Scientist: The target is the bacterial TnpV protein: MNTLTQYGRMAEKHWREHCPKMVRELKRKGILHQMLLEAEQKTKDEMATLRLELMKQGKTAQQAHDQAWEMVREKYILLPPEA

The starting nanobody, numbered sequentially along its chain, is: EVQLLESGGGEVQPGGSLRLSCAASGFTVSNAILIWYRQAPGKQREWVSTITRSGRPAYAESVKGRFTISRDNAKNTLYLQMSSLRAEDTAVYYCAAFVFPPGGTIRELANGEVYWGQGTLVTVKP

Predicted structure:
Amino acid sequence: MNTLTQYGRMAEKHWREHCPKMVRELKRKGILHQMLLEAEQKTKDEMATLRLELMKQGKTAQQAHDQAWEMVREKYILLPPEA
Amino acid sequence: EVQLLESGGGEVQPGGSLRLSCAASGFTVSNAILIWYRQAPGKQREWVSTITRSGRPAYAESVKGRFTISRDNAKNTLYLQMSSLRAEDTAVYYCAAFVFPPGGTIRELANGEVYWGQGTLVTVKP
């Protein structure tokens, strides 16, 4: 199954390294891949929305991307490590 | 009570088409990851297709280009349009839903429940 793109692959690497309890639970439920697809899609959608809004505010495309990533990255992809 | 009821299975000739339906109750399909799996006799259950909450599809390589997943939020129903069917597509097809709990974080969402339908048989004749 090779349907993940950049954000999804980034999430998988990060979740396996820093969120192993969550990964085990998602695997037990048989939905790890599906959750990665969800995280990837949510990230793509939020990045697109935020970049457009930031560019309307006068940001360059690069500024909009960088600022949107800072707002979005920890929501779905770069989750805080498990305690 | 959450229920998923598959229908639309049957016998079909190679190259034929079928449309599977999965009627959902007890939750709103737009608040779930919706999934088709299949299980051929003597084989492990395999993933076929997923549609995310935003409606974006993903497919197993073996069905890409031949199957289309979709949903109708007004009818609370998941669909799988199957075309160019082959003998290896013969299986019991199951819909599943991963229903999200209240909460905002992906970690909290990982605690959601998975619900399964009873399955519908698709037989592609030799």
């Amino acid at each position: 199954m090779n349907t993940l793109t950049q954000y999804g692959r980034m999430a998988e690497k990060h979740w396996r390294e820093h969120c192993p309890k969550m990964v085990r639970e998602l695997k037990r439920k048989g939905i790890l891949h599906q959750m990665l697809l969800e995280a990837e899609q949510k990230t793509k959608d939020e990045m697109a929305t935020l970049r457009l809004e930031l560019m309307k505010q006068g940001k360059t495309a690069q500024q909009a991307h960088d600022q949107a990533w800072e707002m979005v990255r920890e929501k779905y992809i770069l989750l805080p490590p498990e305690a | 009570e959450v229920q998923l009821l598959e229908s639309g299975g049957g016998e079909v000739q190679p190259g034929g088409s079928l449309r599977l339906s999965c009627a959902a109750s007890g939750f709103t399909v737009s608040n779930a990851i919706l999934i088709w799996y299949r299980q051929a006799p003597g084989k492990q259950r395999e993933w076929v297709s997923t549609i995310t909450r935003s409606g974006r599809p993903a497919y197993a390589e073996s069905v890409k280009g031949r199957f289309t997943i979709s949903r109708d939020n007004a009818k609370n129903t998941l669909y799988l349009q199957m075309s160019s069917l082959r003998a290896e597509d013969t299986a019991v097809y199951y819909c599943a839903a991963f229903v999200f709990p209240p909460g905002g974080t992906i970690r909290e969402l990982a605690n959601g429940e998975v619900y399964w339908g009873q399955g519908t048989l698709v037989t592609v004749k030799p």

Every structure and binding outcome here comes from computation, not measurement.

Relative to this starting baseline, would valine in place of Phe100, in the binder's CDR3, be expected to raise or lower binding?

Colleague: Neither; it would likely leave binding about the same, so the baseline stays. Phe100 rests against target Met35 and Glu38, while the smaller valine finds no lasting partner. Other contacts shift, including a new backbone hydrogen bond from binder Tyr59 to target Asn2, which may offset the loss.

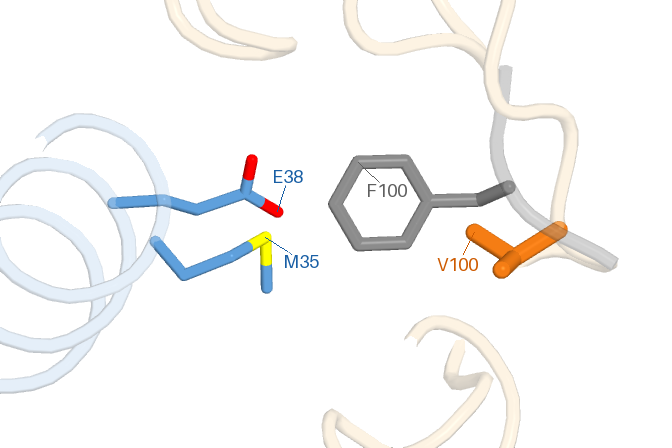
Valine (orange) in place of binder Phe100 (gray), with target Met35 and Glu38 (blue). Dashes in these pictures mark polar contacts in a single prediction; some don't hold up in repeat predictions, and the text doesn't count them.

Scientist: How does predicted affinity change with histidine in place of both Thr52 in CDR2 and Phe100?

Colleague: It holds roughly steady, and neither substitution is kept. Thr52 only grazes target Leu37 and Glu38, whereas His52 lies against Leu37 and hydrogen-bonds to Glu38. His100 gives up the phenylalanine's contacts with target Met35 and Glu38, so a gain and a loss may be cancelling.

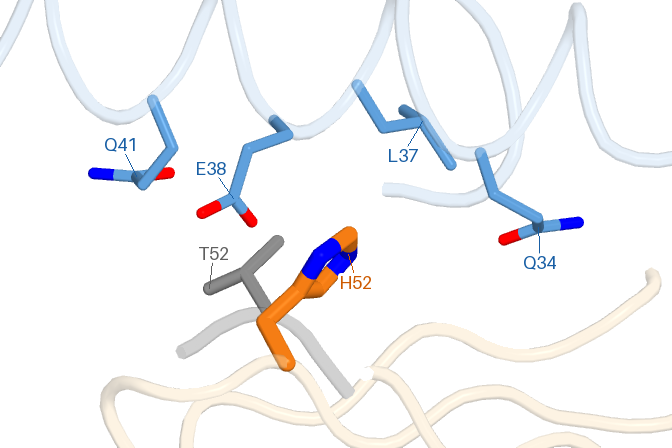
Histidine in place of binder Thr52, with target Gln34, Leu37, Glu38 and Gln41.

Scientist: Give a verdict on glutamine in place of Leu109, in CDR3: tighter, looser or the same?

Colleague: Much tighter, by prediction, and this mutant becomes the baseline. The contacts do little to explain it. Leu109 just brushes target Met35, glutamine makes no stable contact, and the only addition is binder Thr52 meeting target Leu37. Perhaps a polar side chain here better suits the loop's bound shape.

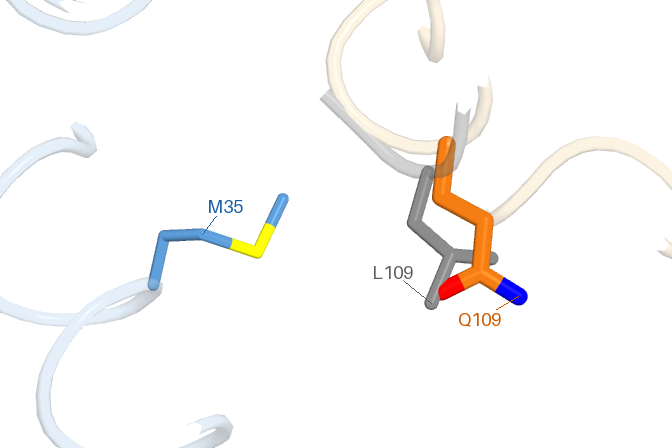
Glutamine in place of binder Leu109, with target Met35.

Scientist: What does glutamate in place of Phe98, in CDR3, do to affinity?

Colleague: It sharply reduces predicted affinity, so Phe98 stays. The ring sits against target Ile31 and Met35, and the mutant cannot be placed on the target with confidence. Burying a charge against those hydrophobic side chains is probably costly.

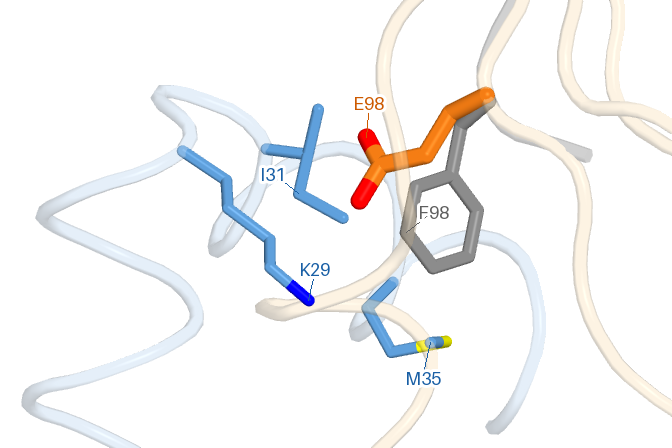
Glutamate in place of binder Phe98, overlaid on the baseline pose, with target Lys29, Ile31 and Met35.

Scientist: How does a mutant with aspartate in place of Phe98 and glutamine in place of Ala110, both in CDR3, fare against the baseline?

Colleague: It is predicted to fare far worse and is set aside. No reliable bound arrangement emerges. In the baseline, Ala110 nestles against target Met22 and Leu26, and its backbone hydrogen-bonds to target Lys29. Glutamine may crowd that spot while aspartate puts a charge on a hydrophobic patch, but their effects cannot be separated.

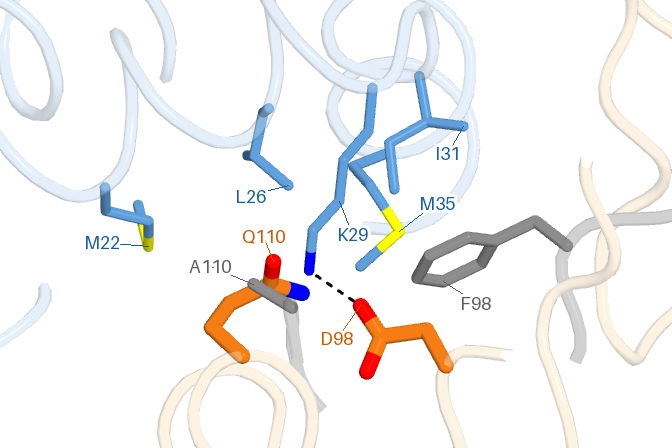
Aspartate and glutamine in place of binder Phe98 and Ala110, with target Met22, Leu26, Lys29, Ile31 and Met35.

Scientist: With glutamine in place of Gly112, in CDR3, does the nanobody bind any better or less well?

Colleague: It is expected to bind about as well, so the baseline stands. Either residue can make the backbone hydrogen bond to target Lys29, which probably explains the tolerance. Binder Val114 also settles against Lys29, without evident benefit.

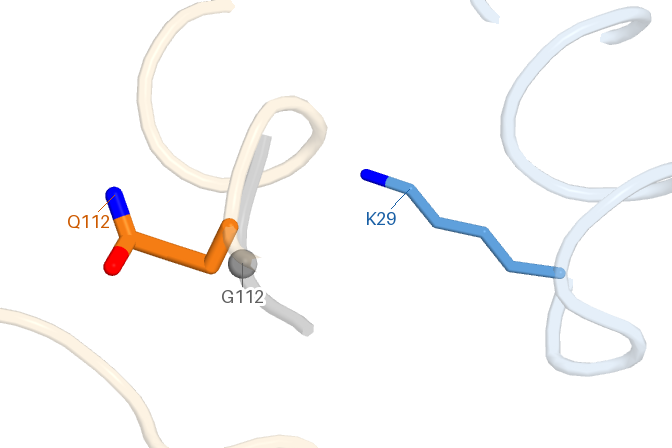
Glutamine in place of binder Gly112, with target Lys29.

Scientist: Would glutamine in place of Val114, in CDR3, be expected to raise or lower binding?

Colleague: Lower it, most likely, so valine stays. Valine lightly touches target Lys29 and Ile31, while glutamine only skims Lys29. Binder Thr52, Arg56 and Phe100 also lose contacts with target Leu37, Thr3 and Glu38, respectively. A small hydrophobic group at this edge may help seat the whole binder.

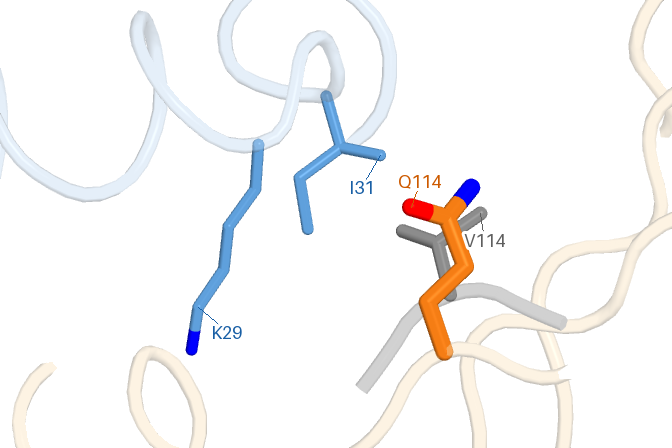
Glutamine in place of binder Val114, with target Lys29 and Ile31.

Scientist: Describe the change in predicted affinity with serine in place of Thr50 and proline in place of Arg53, both in CDR2.

Colleague: Predicted affinity falls, and the pair is dropped. Arg53 holds target Glu38 through packing, a salt bridge and a backbone hydrogen bond. Proline, with neither a charge nor a backbone NH, scarcely reaches it. Serine also keeps little of threonine's contact with target Gln34, so either substitution could contribute.

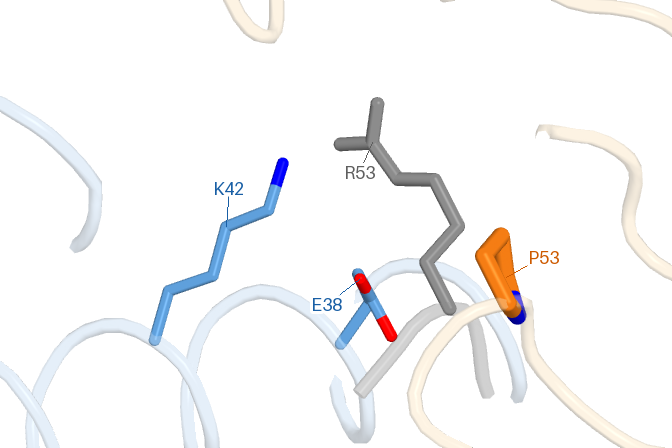
Proline in place of binder Arg53, with target Glu38 and Lys42.

Scientist: Tighter, looser or the same with proline in place of Ala110?

Colleague: Far looser in the prediction, so alanine stays. The mutant has no dependable placement on the target. Proline restricts the backbone and cannot donate a hydrogen bond, so it may disrupt both the link to target Lys29 and the fit against Met22 and Leu26.

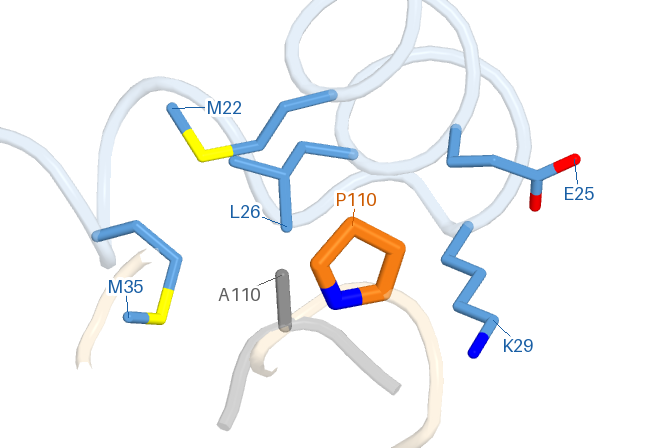
Proline in place of binder Ala110, with target Met22, Glu25, Leu26, Lys29 and Met35.

Scientist: What does aspartate in place of Glu113, in CDR3, do to affinity?

Colleague: It leaves predicted affinity essentially alone, and the baseline is unchanged. Neither residue engages the target steadily, and the shorter side chain keeps the same charge.

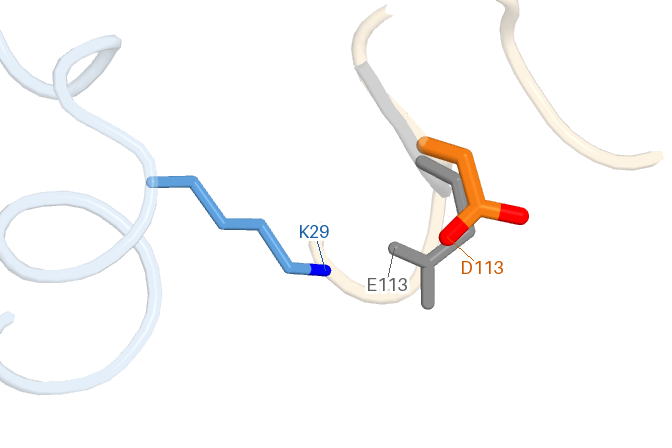
Aspartate in place of binder Glu113, with target Lys29.

Scientist: How does the mutant with alanine in place of Ile35, in CDR1, fare?

Colleague: It fares worse in the prediction and is not kept. Isoleucine has only glancing contact with target Ile31 and Gln34, and alanine has none that persists. Binder Val114 gains target Lys29, but binder Thr52 and Arg53 lose packing against target Leu37 and Glu38, and binder Arg56 loses its hydrogen bond to target Thr3. Isoleucine's bulk may support the neighbouring CDR2.

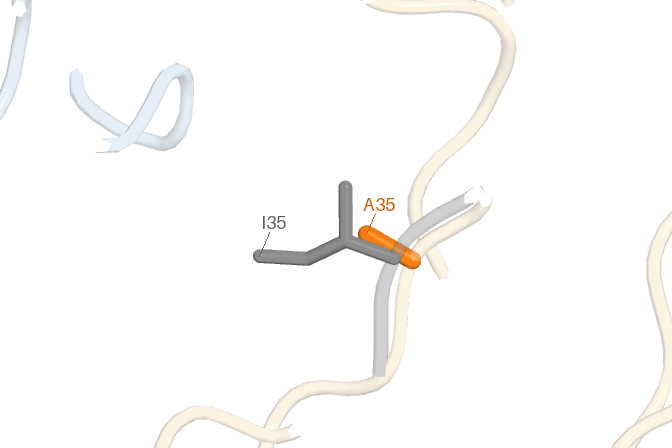
Alanine in place of binder Ile35, with the baseline binder overlaid on the mutant's pose.

Scientist: With valine in place of Ala58, in CDR2, does the nanobody bind any better or less well?

Colleague: About as well, by prediction, so alanine stays. Alanine just brushes target Thr3 and Leu37. Valine presses against Leu37, but binder Thr52 loses that same partner, which looks like an even trade.

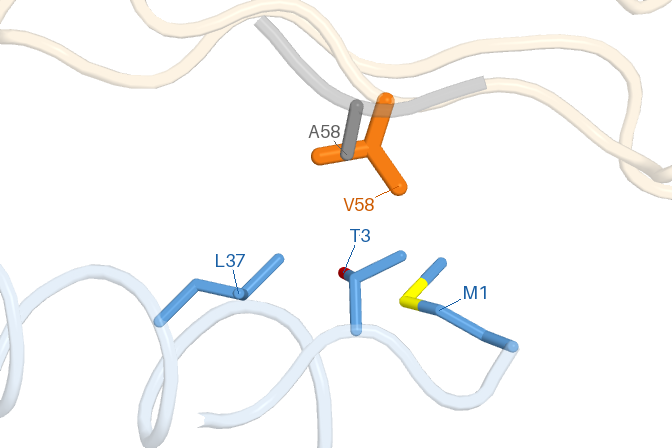
Valine in place of binder Ala58, with target Met1, Thr3 and Leu37.

Scientist: Would serine in place of Ile33 in CDR1, with methionine in place of Arg107 in CDR3, be expected to raise or lower binding?

Colleague: Lower it greatly, most likely, so neither is kept. Ile33 lies across target Gln34, Met35 and Glu38, whereas serine only grazes Gln34 and Glu38. Methionine preserves arginine's contact with target Met22 but loses the hydrogen bond to the backbone of target Pro80. Both losses may matter, and new packing between binder Ile35 and target Gln34 does not make up for them.

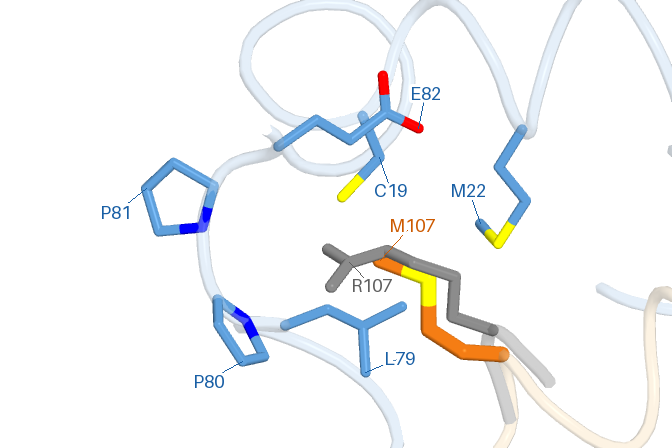
Methionine in place of binder Arg107, with target Cys19, Met22 and Leu79 through Glu82.

Scientist: Describe the change in predicted affinity with histidine in place of Thr52 on its own.

Colleague: Predicted affinity rises, making this the baseline. Threonine by now rests against target Leu37 and Glu38. Histidine keeps both, reaches Gln34 and hydrogen-bonds to Glu38, so its polar ring seems to suit this mixed surface. Elsewhere, binder Arg107 and Val114 gain contacts while Thr50 and Arg56 lose some. His100 may have masked this benefit earlier, though the baseline also differed.

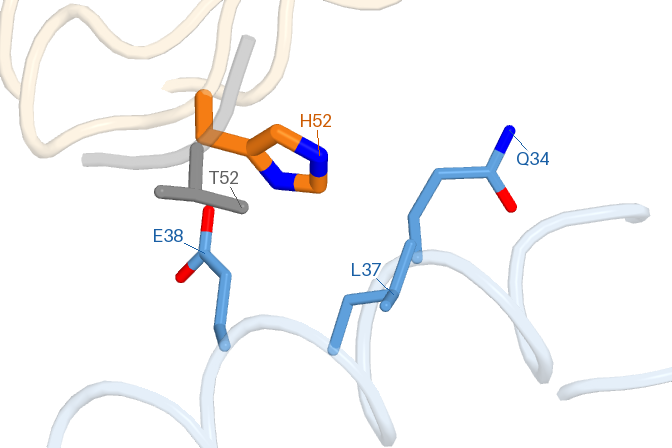
Histidine in place of binder Thr52, with target Gln34, Leu37 and Glu38.

Scientist: What is the verdict on tyrosine in place of His52 together with leucine in place of Phe98?

Colleague: Much looser, as computed, so the baseline holds. No trustworthy complex emerges to show why. Tyrosine may be too long for histidine's spot beside target Glu38, and leucine may cover target Ile31 less well than a ring, but neither can be singled out.

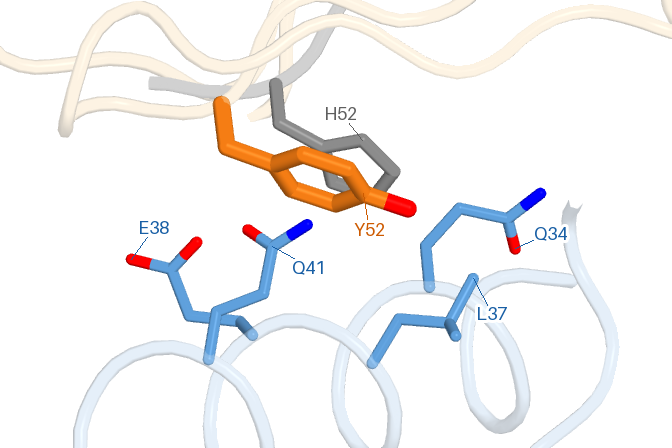
Tyrosine in place of binder His52, with target Gln34, Leu37, Glu38 and Gln41.

Scientist: What do tyrosine in place of Phe98 and lysine in place of Asn111, both in CDR3, do to affinity?

Colleague: They raise predicted affinity, and both join the baseline. Tyrosine sits on target Ile31 as phenylalanine does, and lysine, like asparagine, only skims target Lys29. These contacts reveal neither the reason for the gain nor which substitution supplies it.

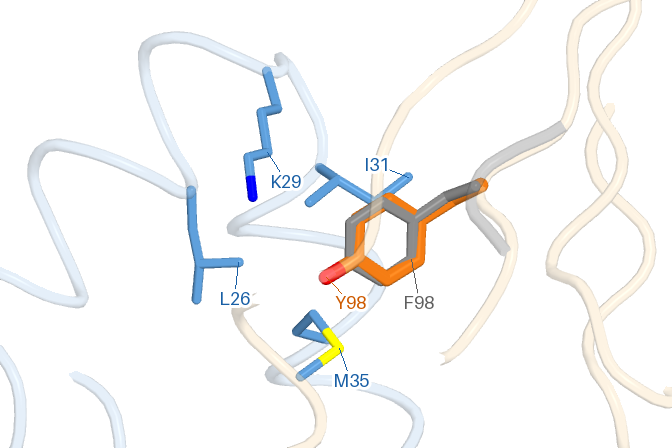
Tyrosine in place of binder Phe98, with target Leu26, Lys29, Ile31 and Met35.

Scientist: How does the mutant with arginine in place of Tyr98 fare?

Colleague: It is predicted to fare far worse, so tyrosine stays. The mutant has no convincing bound position. A flexible, charged side chain is probably a poor replacement for the ring against target Ile31, echoing the result with glutamate.

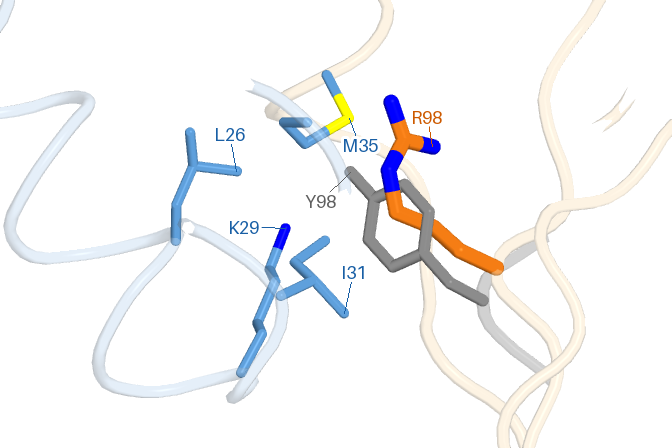
Arginine in place of binder Tyr98, with target Leu26, Lys29, Ile31 and Met35.

Scientist: Which design ranks best overall?

Colleague: The one carrying histidine in place of Thr52, tyrosine in place of Phe98, glutamine in place of Leu109 and lysine in place of Asn111. It is predicted to bind far better than the start, with a confidently modelled interface.

Its sequence is: EVQLLESGGGEVQPGGSLRLSCAASGFTVSNAILIWYRQAPGKQREWVSTIHRSGRPAYAESVKGRFTISRDNAKNTLYLQMSSLRAEDTAVYYCAAYVFPPGGTIREQAKGEVYWGQGTLVTVKP

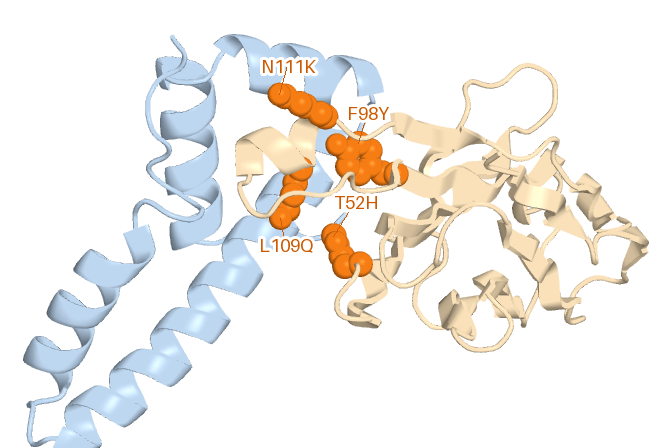
The whole final complex, with the target pale blue, the binder pale orange and the side chains that differ from the start as orange spheres.

Scientist: What does this target want from a binder?

Colleague: The predictions favor a CDR3 that covers its hydrophobic surface. That means an uncharged aromatic ring at binder position 98 against target Ile31, and a small Ala110 against target Met22 and Leu26. Binder Ile106, never varied, lies against target Trp15, Met22, Tyr76 and Leu79. Hydrogen bonds secure the loop, from the backbone at binder positions 110 and 112 to target Lys29, and from binder Arg107 to the backbone of target Pro80.

Along the target helix bearing Gln34, Leu37 and Glu38, they favor the binder's bulky Ile33, hydrogen-bonding His52 and positively charged Arg53, though only His52 is assessed alone. At the binder's margins, they prefer glutamine to leucine at 109 and retain hydrophobic Ile35 and Val114, while positions 58, 100, 112 and 113 tolerate the substitutions tried.

The clearest things to avoid are a charge of either sign at binder position 98 and proline at 110.